The target was a DUF4440 domain-containing protein from Phyllobacterium.

Target sequence: MTDDFKTFIEKRKVVAQAYVNGDAGPLAKIAVKNFAATFFGPMGAVVEGAREVLGRYELDALSFDAGSESDLEIVHMCANGEIGYWAGFQNARLRMKGRAGTIPMRLRVTEIFRKEEGEWRLIHRHADPLFETKSHGTS

Starting nanobody, numbered sequentially along the chain: QVQLQESGGGLVQPGGSLRLSCAASGFTIDDYDMRWYRQAPGEEREFVAFIASGGSVTNYADSVKGRFTISRDNGKNTLYLQMNSLKPEDTAVYFCVAHIIGSPPSWGQGTQVTVSS

The predicted pose of the binder on its target:
């Protein structure tokens, strides 16, 4: 694992915070544009193609409002040569345009990046909701 | 069975106006964030306008602010786009989009708007 990728993942956290506040601009700068990309979304969506994936991120961000919070909880990460990944969780409290209050959301996330022309670019995101229920002494 | 159908496109001279409609069937638009997108030949689809499910929160692309107005009539299950002061660069196929975050968006088939003298 390289310090370069660890530093980039800190930037990825900031990019995610902007995104849940409705600003997909920073995400667009780290998304691949002209090469293969995929997004497997939390409600079972499959989006293929760099242009299509970026367009979907931009479309989704429109529904978010200011005052949202996001944190990436890294369970593990690794980079080797041109490829890096992290696996873990995204914990968010979302504000949606036109709606009161916040919606808590915890996602199970895997993201894969490829280093291109010295820059880490997001080529794959898999995210789905965590619905884990823990029982103690009652099973 | 879930469908969005746009209408109201056509040929108009610069400075003219059009009103686009998007009728939904197979579902109700009440809980959906609704959007208009457009695509010119050889270009990527671009965002035009957004209206939240609550109906009073809107957002517009900078290129159309002050000229276009998005609205919805949940009783008629219909989304609208009022387009005023049309310019040649507004020429495109216009798409209606219905979306609840986290799910796949539903797209209409589009209606052609042509602004030419």
């Amino acid at each position: 694992m390289t310090d370069d990728f660890k530093t980039f993942i800190e930037k990825r956290k900031v990019v995610a915070q902007a995104y849940v506040n409705g600003d997909a601009g920073p995400l667009a700068k780290i998304a691949v544009k002209n090469f293969a990309a995929t997004f497997f979304g939390p409600m079972g969506a499959v989006v293929e193609g760099a242009r299509e994936v970026l367009g979907r991120y931009e479309l989704d961000a429109l529904s978010f409002d200011a005052g949202s919070e996001s944190d990436l909880e890294i369970v593990h990460m690794c980079a080797n040569g041109e490829i890096g990944y992290w696996a873990g969780f995204q914990n968010a409290r979302l504000r949606m345009k036109g709606r009161a209050g916040t919606i808590p959301m915890r996602l199970r996330v895997t993201e894969i990046f490829r280093k291109e022309e010295g820059e880490w670019r997001l080529i794959h995101r898999h995210a789905d909701p965590l619905f884990e229920t823990k029982s103690h002494g009652t099973s | 069975q879930v469908q969005l159908q746009e209408s109201g496109g056509g040929l108009v001279q610069p400075g003219g106006s059009l009103r686009l409609s998007c009728a939904a069937s197979g579902f109700t638009i009440d809980d959906y964030d609704m959007r208009w997108y457009r695509q010119a030949p050889g270009e990527e689809r671009e965002f035009v306008a957004f209206i939240a499910s609550g109906g009073s929160v809107t957002n517009y692309a900078d290129s159309v602010k002050g000229r276009f107005t998005i609205s919805r009539d949940n009783g008629k299950n219909t989304l609208y786009l009022q387009m005023n002061s049309l310019k040649p660069e507004d020429t495109a196929v216009y798409f209606c989009v219905a979306h609840i975050i986290g799910s796949p968006p539903s797209w209409g088939q589009g209606t052609q708007v042509t602004v030419s003298s």

All structures were predicted, and every verdict on binding was computed from their interfaces rather than measured.

The first candidate carried His99Tyr in the nanobody's CDR3, and the modelled interface deteriorated sharply. In the parent, here the starting design, His99 lay against the target's Leu59 and Asp60 and hydrogen-bonded to the latter. With tyrosine, no reliable binding arrangement emerged. Its longer side chain may have been unable to reach the carboxylate without crowding the neighboring helix surface.

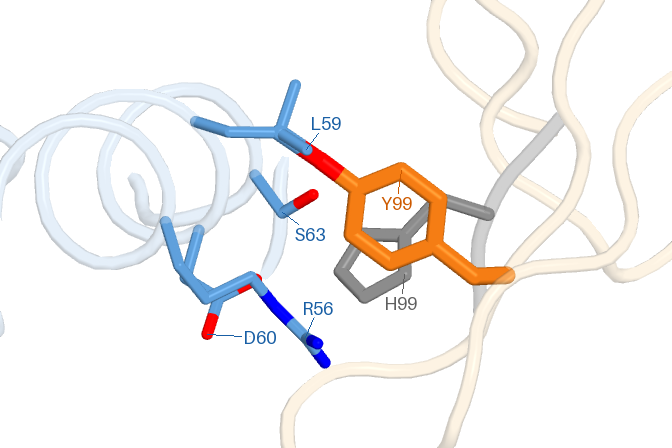
His99Tyr near target Arg56, Leu59, Asp60 and Ser63, with the old side chain gray, the new one orange and target residues blue. In every panel, a dashed line is a polar contact in that particular model; the description keeps to bonds found in a majority of the models.

Phe50Tyr and Ser53Arg in CDR2, together with Ser103Tyr in CDR3, decreased predicted affinity. The parent's Phe50 rested on target Leu62, Ser63 and Lys97, while Ser53 hydrogen-bonded to target Arg99 and the backbone of Ser103 to target Arg56. The candidate's placement was uncertain. An arginine facing Arg99 could have been repelled, but either tyrosine might also have interfered.

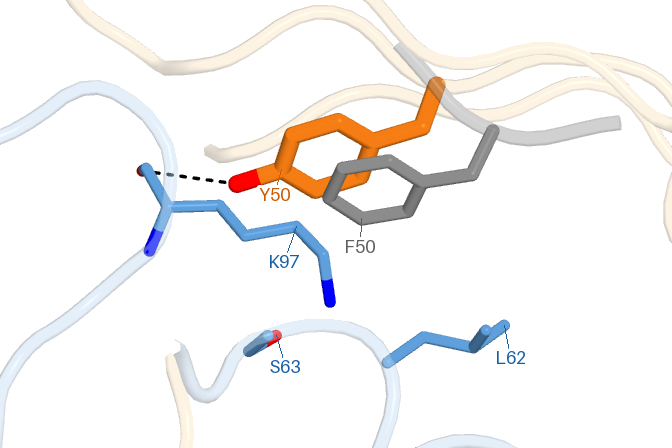
Phe50Tyr beside target Leu62, Ser63 and Lys97.

Phe50His, made alone, was strongly disfavored by the calculation. The phenyl ring had covered target Leu62 and reached Ser63 and Lys97, whereas the histidine variant could not be docked with confidence. A smaller, more polar ring is costlier to remove from water, so this patch probably needed a broad nonpolar face.

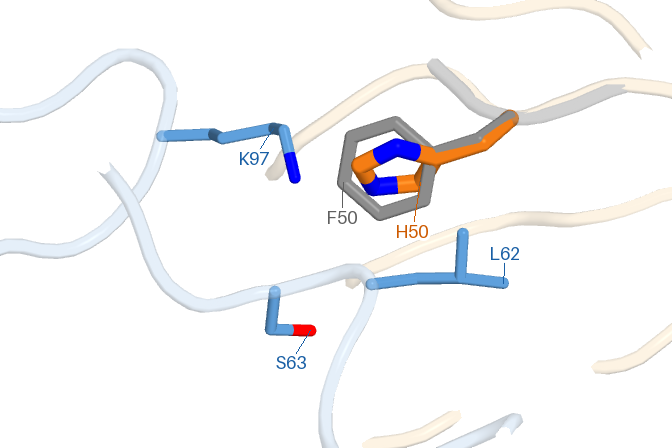
Phe50His laid onto the parent's pose, with target Leu62, Ser63 and Lys97.

Combining Arg35Phe in CDR1, Gly54Gln in CDR2 and Pro104Trp in CDR3 was predicted to destabilize the complex severely. Arg35 had leaned on target Leu59 and hydrogen-bonded to its backbone and to Ser63. Gly54 had only grazed target Gly98, and Pro104 had sat on target Ala45. No dependable pose remained. Added bulk or altered loop shape could have been responsible, but no swap could be singled out.

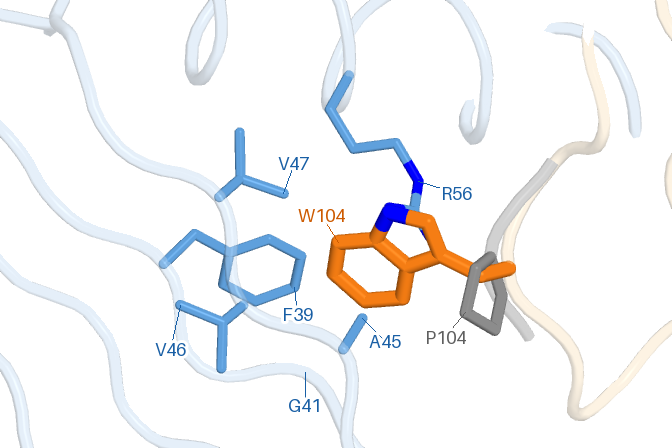
Pro104Trp laid onto the parent's pose, near target Phe39, Gly41, Ala45, Val46, Val47 and Arg56.

With Gly102Phe in CDR3, the modelled interface improved. Glycine had merely brushed the target's Pro42 and Met43, whereas the new ring settled against Pro42 and Met105. Proline rings and methionine side chains are good partners for an aromatic face, and covering them apparently outweighed the loss of contact between the binder's Ile101 and target Asp60. This candidate became the parent.

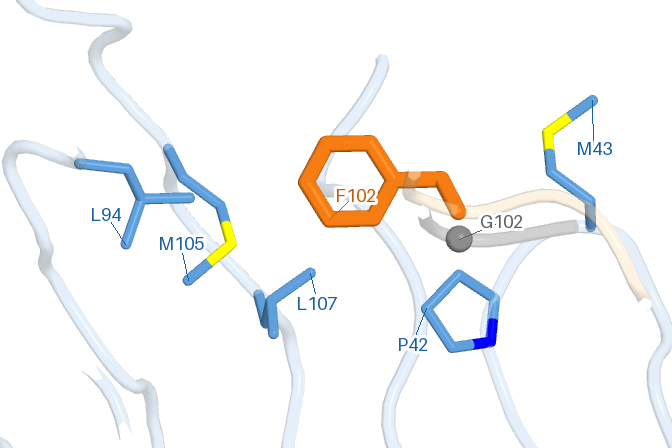
Gly102Phe among target Pro42, Met43, Leu94, Met105 and Leu107.

Asp33Glu in CDR1, Phe50Gly and Phe102Leu were introduced together, and predicted affinity fell steeply. Asp33 had hydrogen-bonded to target Ser63, and the two phenylalanines had covered separate patches, around target Leu62 and Pro42. The model no longer settled on a trustworthy complex. Removing both rings while lengthening a hydrogen-bonding side chain offered several possible causes, which this candidate could not separate.

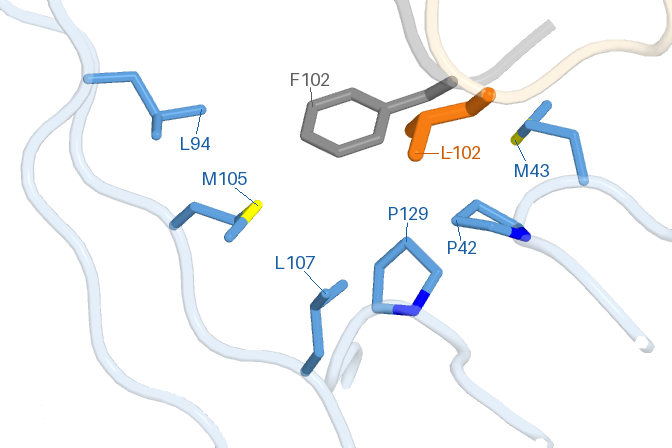
Phe102Leu laid onto the parent's pose, near target Pro42, Met43, Leu94, Met105, Leu107 and Pro129.

Asp30Ser in CDR1 left predicted affinity essentially unchanged. Neither side chain made lasting contact with the target, so the charge here seemed to matter little. Elsewhere, the binder's Ile101 regained contact with target Asp60, while the backbone of binder Asp31 lost its hydrogen bond to target Arg99. The parent was retained.

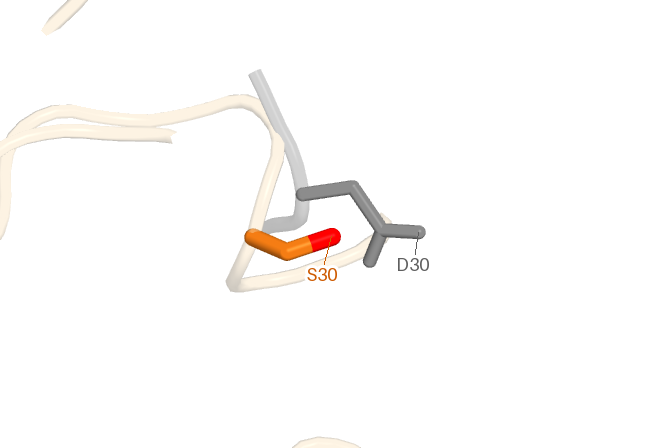
Asp30Ser, with no target residue close enough to be drawn.

Ala52Leu in CDR2 was predicted to destabilize the complex greatly. The alanine methyl group had nestled against target Lys97, but leucine yielded no credible pose. Although a lysine's hydrocarbon stem can accept nonpolar partners, there was probably too little room here for three more carbons.

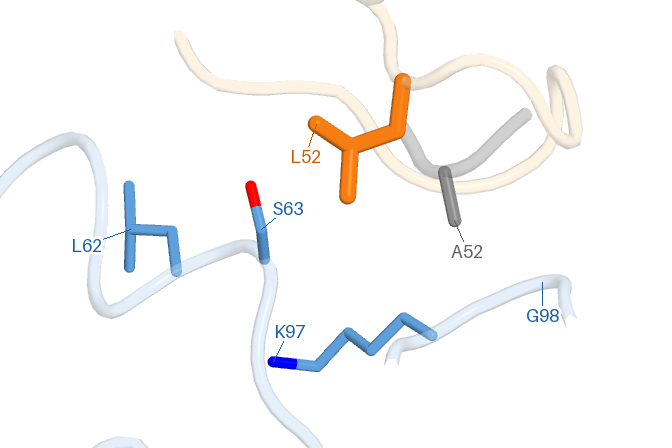
Ala52Leu near target Leu62, Ser63, Lys97 and Gly98.

The next candidate joined Phe50Met and Val57Leu in CDR2 with Pro104Arg, and the calculation disfavored it heavily. In the parent, Phe50 and Val57 both touched target Lys97, with Val57 also reaching Gly98, and Pro104 lay on target Ala45. The variant's contacts could not be assigned reliably. Losing the phenyl ring was a plausible cause, given the histidine result, but so was placing a long, charged residue at a small nonpolar contact.

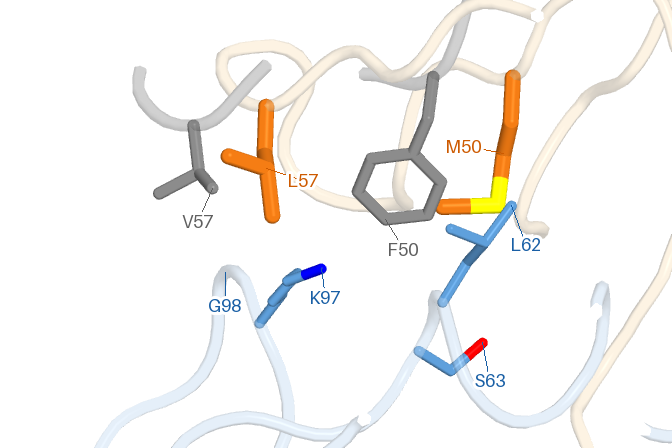
Phe50Met and Val57Leu beside target Leu62, Ser63, Lys97 and Gly98.

After Phe102Val alone, the modelled interface deteriorated badly. Phenylalanine had spanned target Pro42 and Met105, while valine left the binding mode unresolved. Shorter reach was unlikely to be the whole explanation, since the original glycine had supported a defined complex. Valine branches close to the backbone and may also have strained the loop.

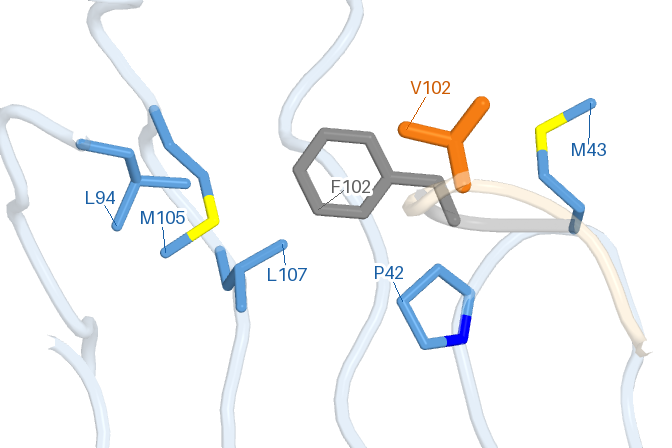
Phe102Val laid onto the parent's pose, with target Pro42, Met43, Leu94, Met105 and Leu107.

Ser56Asp in CDR2, with Ile101Val and Ser103Thr in CDR3, increased predicted affinity. Position 56 made no persistent target contact before or after. Val101 kept isoleucine's contacts with target Phe64 and Met96 and added Asp60 and Ser63. Thr103 preserved the backbone hydrogen bond to target Arg56 and also touched Met43. The binder's Phe102 now reached target Phe64 and Leu94, and its backbone hydrogen-bonded to target Asp60. The loop seemed to seat more closely, although no single swap could be credited. All three passed into the new parent.

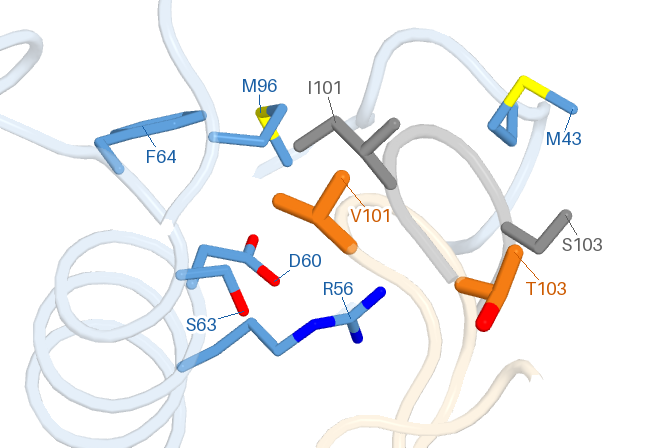
Ile101Val and Ser103Thr among target Met43, Arg56, Asp60, Ser63, Phe64 and Met96.

Arg35Leu was favored by the calculation. Arginine had made hydrogen bonds to target Ser63 and the backbone of Leu59, and leucine gave up both, keeping only the packing against Leu59. The contacts alone did not explain the gain. Possibly those bonds had not repaid the cost of partly burying a charge, whereas leucine matched its nonpolar neighbor without that penalty. The swap was carried forward.

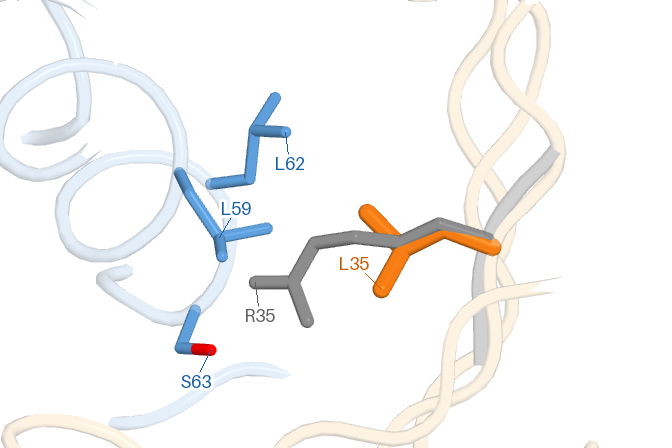
Arg35Leu facing target Leu59, Leu62 and Ser63.

Asp31Asn in CDR1 made no appreciable difference to the modelled interface. Aspartate had only skimmed target Arg99, and asparagine had no sustained partner. Any attraction between the opposite charges was presumably weak at this edge of the site, and the parent stayed as it was.

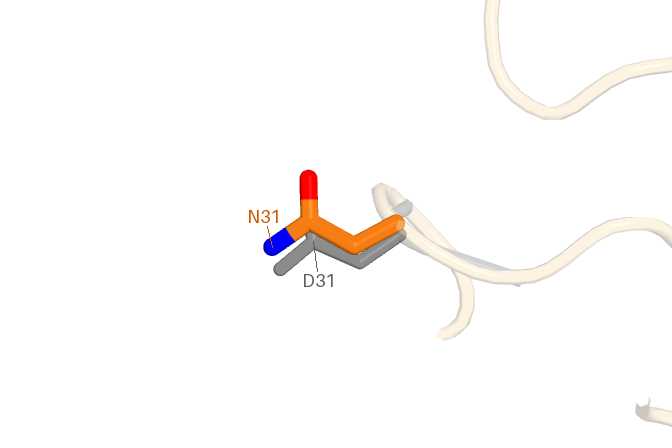
Asp31Asn, with no target residue near enough to be shown.

When Leu35Val, Ser53Gly and Thr103Pro were combined, predicted affinity decreased drastically. The parent's residues had contacted target Leu59, Arg99 and Met43, respectively, but the candidate had no convincing bound orientation. Valine shortened a nonpolar contact, glycine removed a hydroxyl, and proline restricted the CDR3 backbone. Any of these might have contributed.

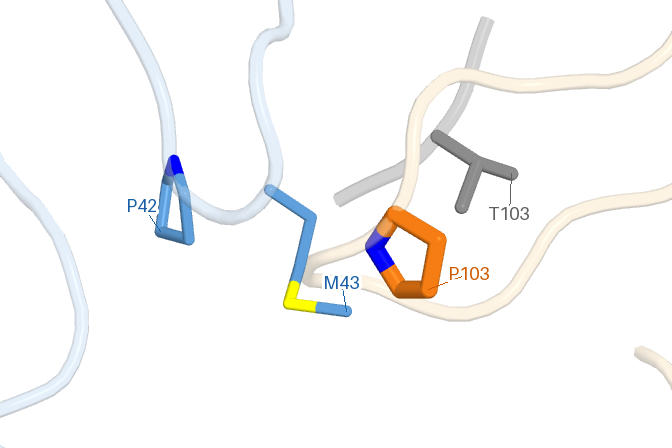
Thr103Pro beside target Pro42 and Met43.

Val57Glu was neither favored nor disfavored by the calculation. Valine had lain against target Lys97 and Gly98. Glutamate kept the Lys97 contact and hydrogen-bonded to the Gly98 backbone, but brought its negative charge close to target Asp65. The new bond and the repulsion may have cancelled, and the parent kept its valine.

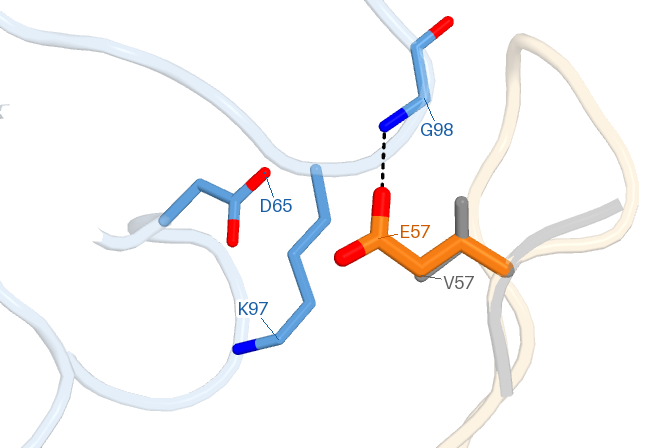
Val57Glu near target Asp65, Lys97 and Gly98.

His99Asn, Val101Trp and Pro105Gln, all in CDR3, were together predicted to destabilize the complex substantially. Asn99 kept the hydrogen bond to target Asp60 and the contact with Leu59, but no longer packed against Asp60. Trp101 added target Leu94 and Met105 while losing Ser63, and Gln105 retained target Arg56 but lost proline's contact with Leu59. The binder's Phe102 gained contacts with target Tyr19 and Phe39 and a backbone-to-backbone hydrogen bond with Ala45. These shifts suggested a displaced loop whose new contacts did not make up for its former fit, with no one swap clearly responsible.

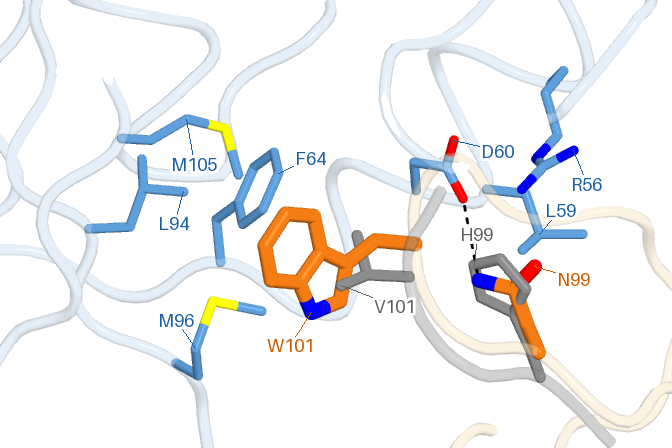
Val101Trp and His99Asn among target Arg56, Leu59, Asp60, Phe64, Leu94, Met96 and Met105.

The best design overall was the candidate that introduced Arg35Leu and inherited Ser56Asp, Ile101Val, Gly102Phe and Ser103Thr. Its interface was modelled with confidence, and its predicted affinity was far higher than that of the starting nanobody.

Final sequence: QVQLQESGGGLVQPGGSLRLSCAASGFTIDDYDMLWYRQAPGEEREFVAFIASGGDVTNYADSVKGRFTISRDNGKNTLYLQMNSLKPEDTAVYFCVAHIVFTPPSWGQGTQVTVSS

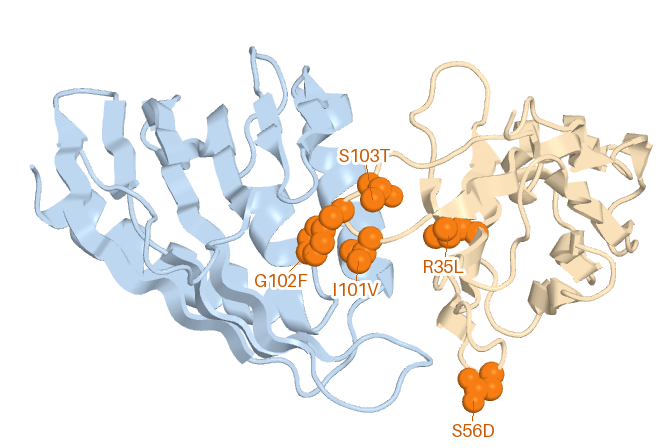
The final complex, with the target pale blue, the binder pale orange and side chains that differ from the start as orange spheres.

The predictions favored a binder that covered the target's helical stretch from Leu59 to Ser63 with closely fitted, mostly nonpolar side chains. Leu35, Tyr37 and Pro105 surrounded target Leu59, while Phe47 and Phe50 covered target Leu62. Single swaps supported leucine over arginine at 35, phenylalanine over histidine at 50, and a small residue at 52 against target Lys97. In CDR3, the calculation preferred phenylalanine at 102, against target Pro42, Met43, Phe64 and Met105. It was flanked by compact Val101 and Thr103, whose support came only from a combined change.

Polar contacts completed the modelled interface: binder Asp33 with target Ser63, Ser53 with Arg99, His99 and the Phe102 backbone with Asp60, and a salt bridge from framework Glu44 to target Arg51. Binder positions 30, 31 and 57 tolerated the swaps tried. The predictions argued against tyrosine at 99, histidine at 50, leucine at 52 and valine at 102, and, less specifically, against combinations that removed the phenyl ring at 50 or the CDR3 prolines. On this target they favored an aromatic ring where nonpolar surface lay uncovered, and no added bulk where the fit already appeared close.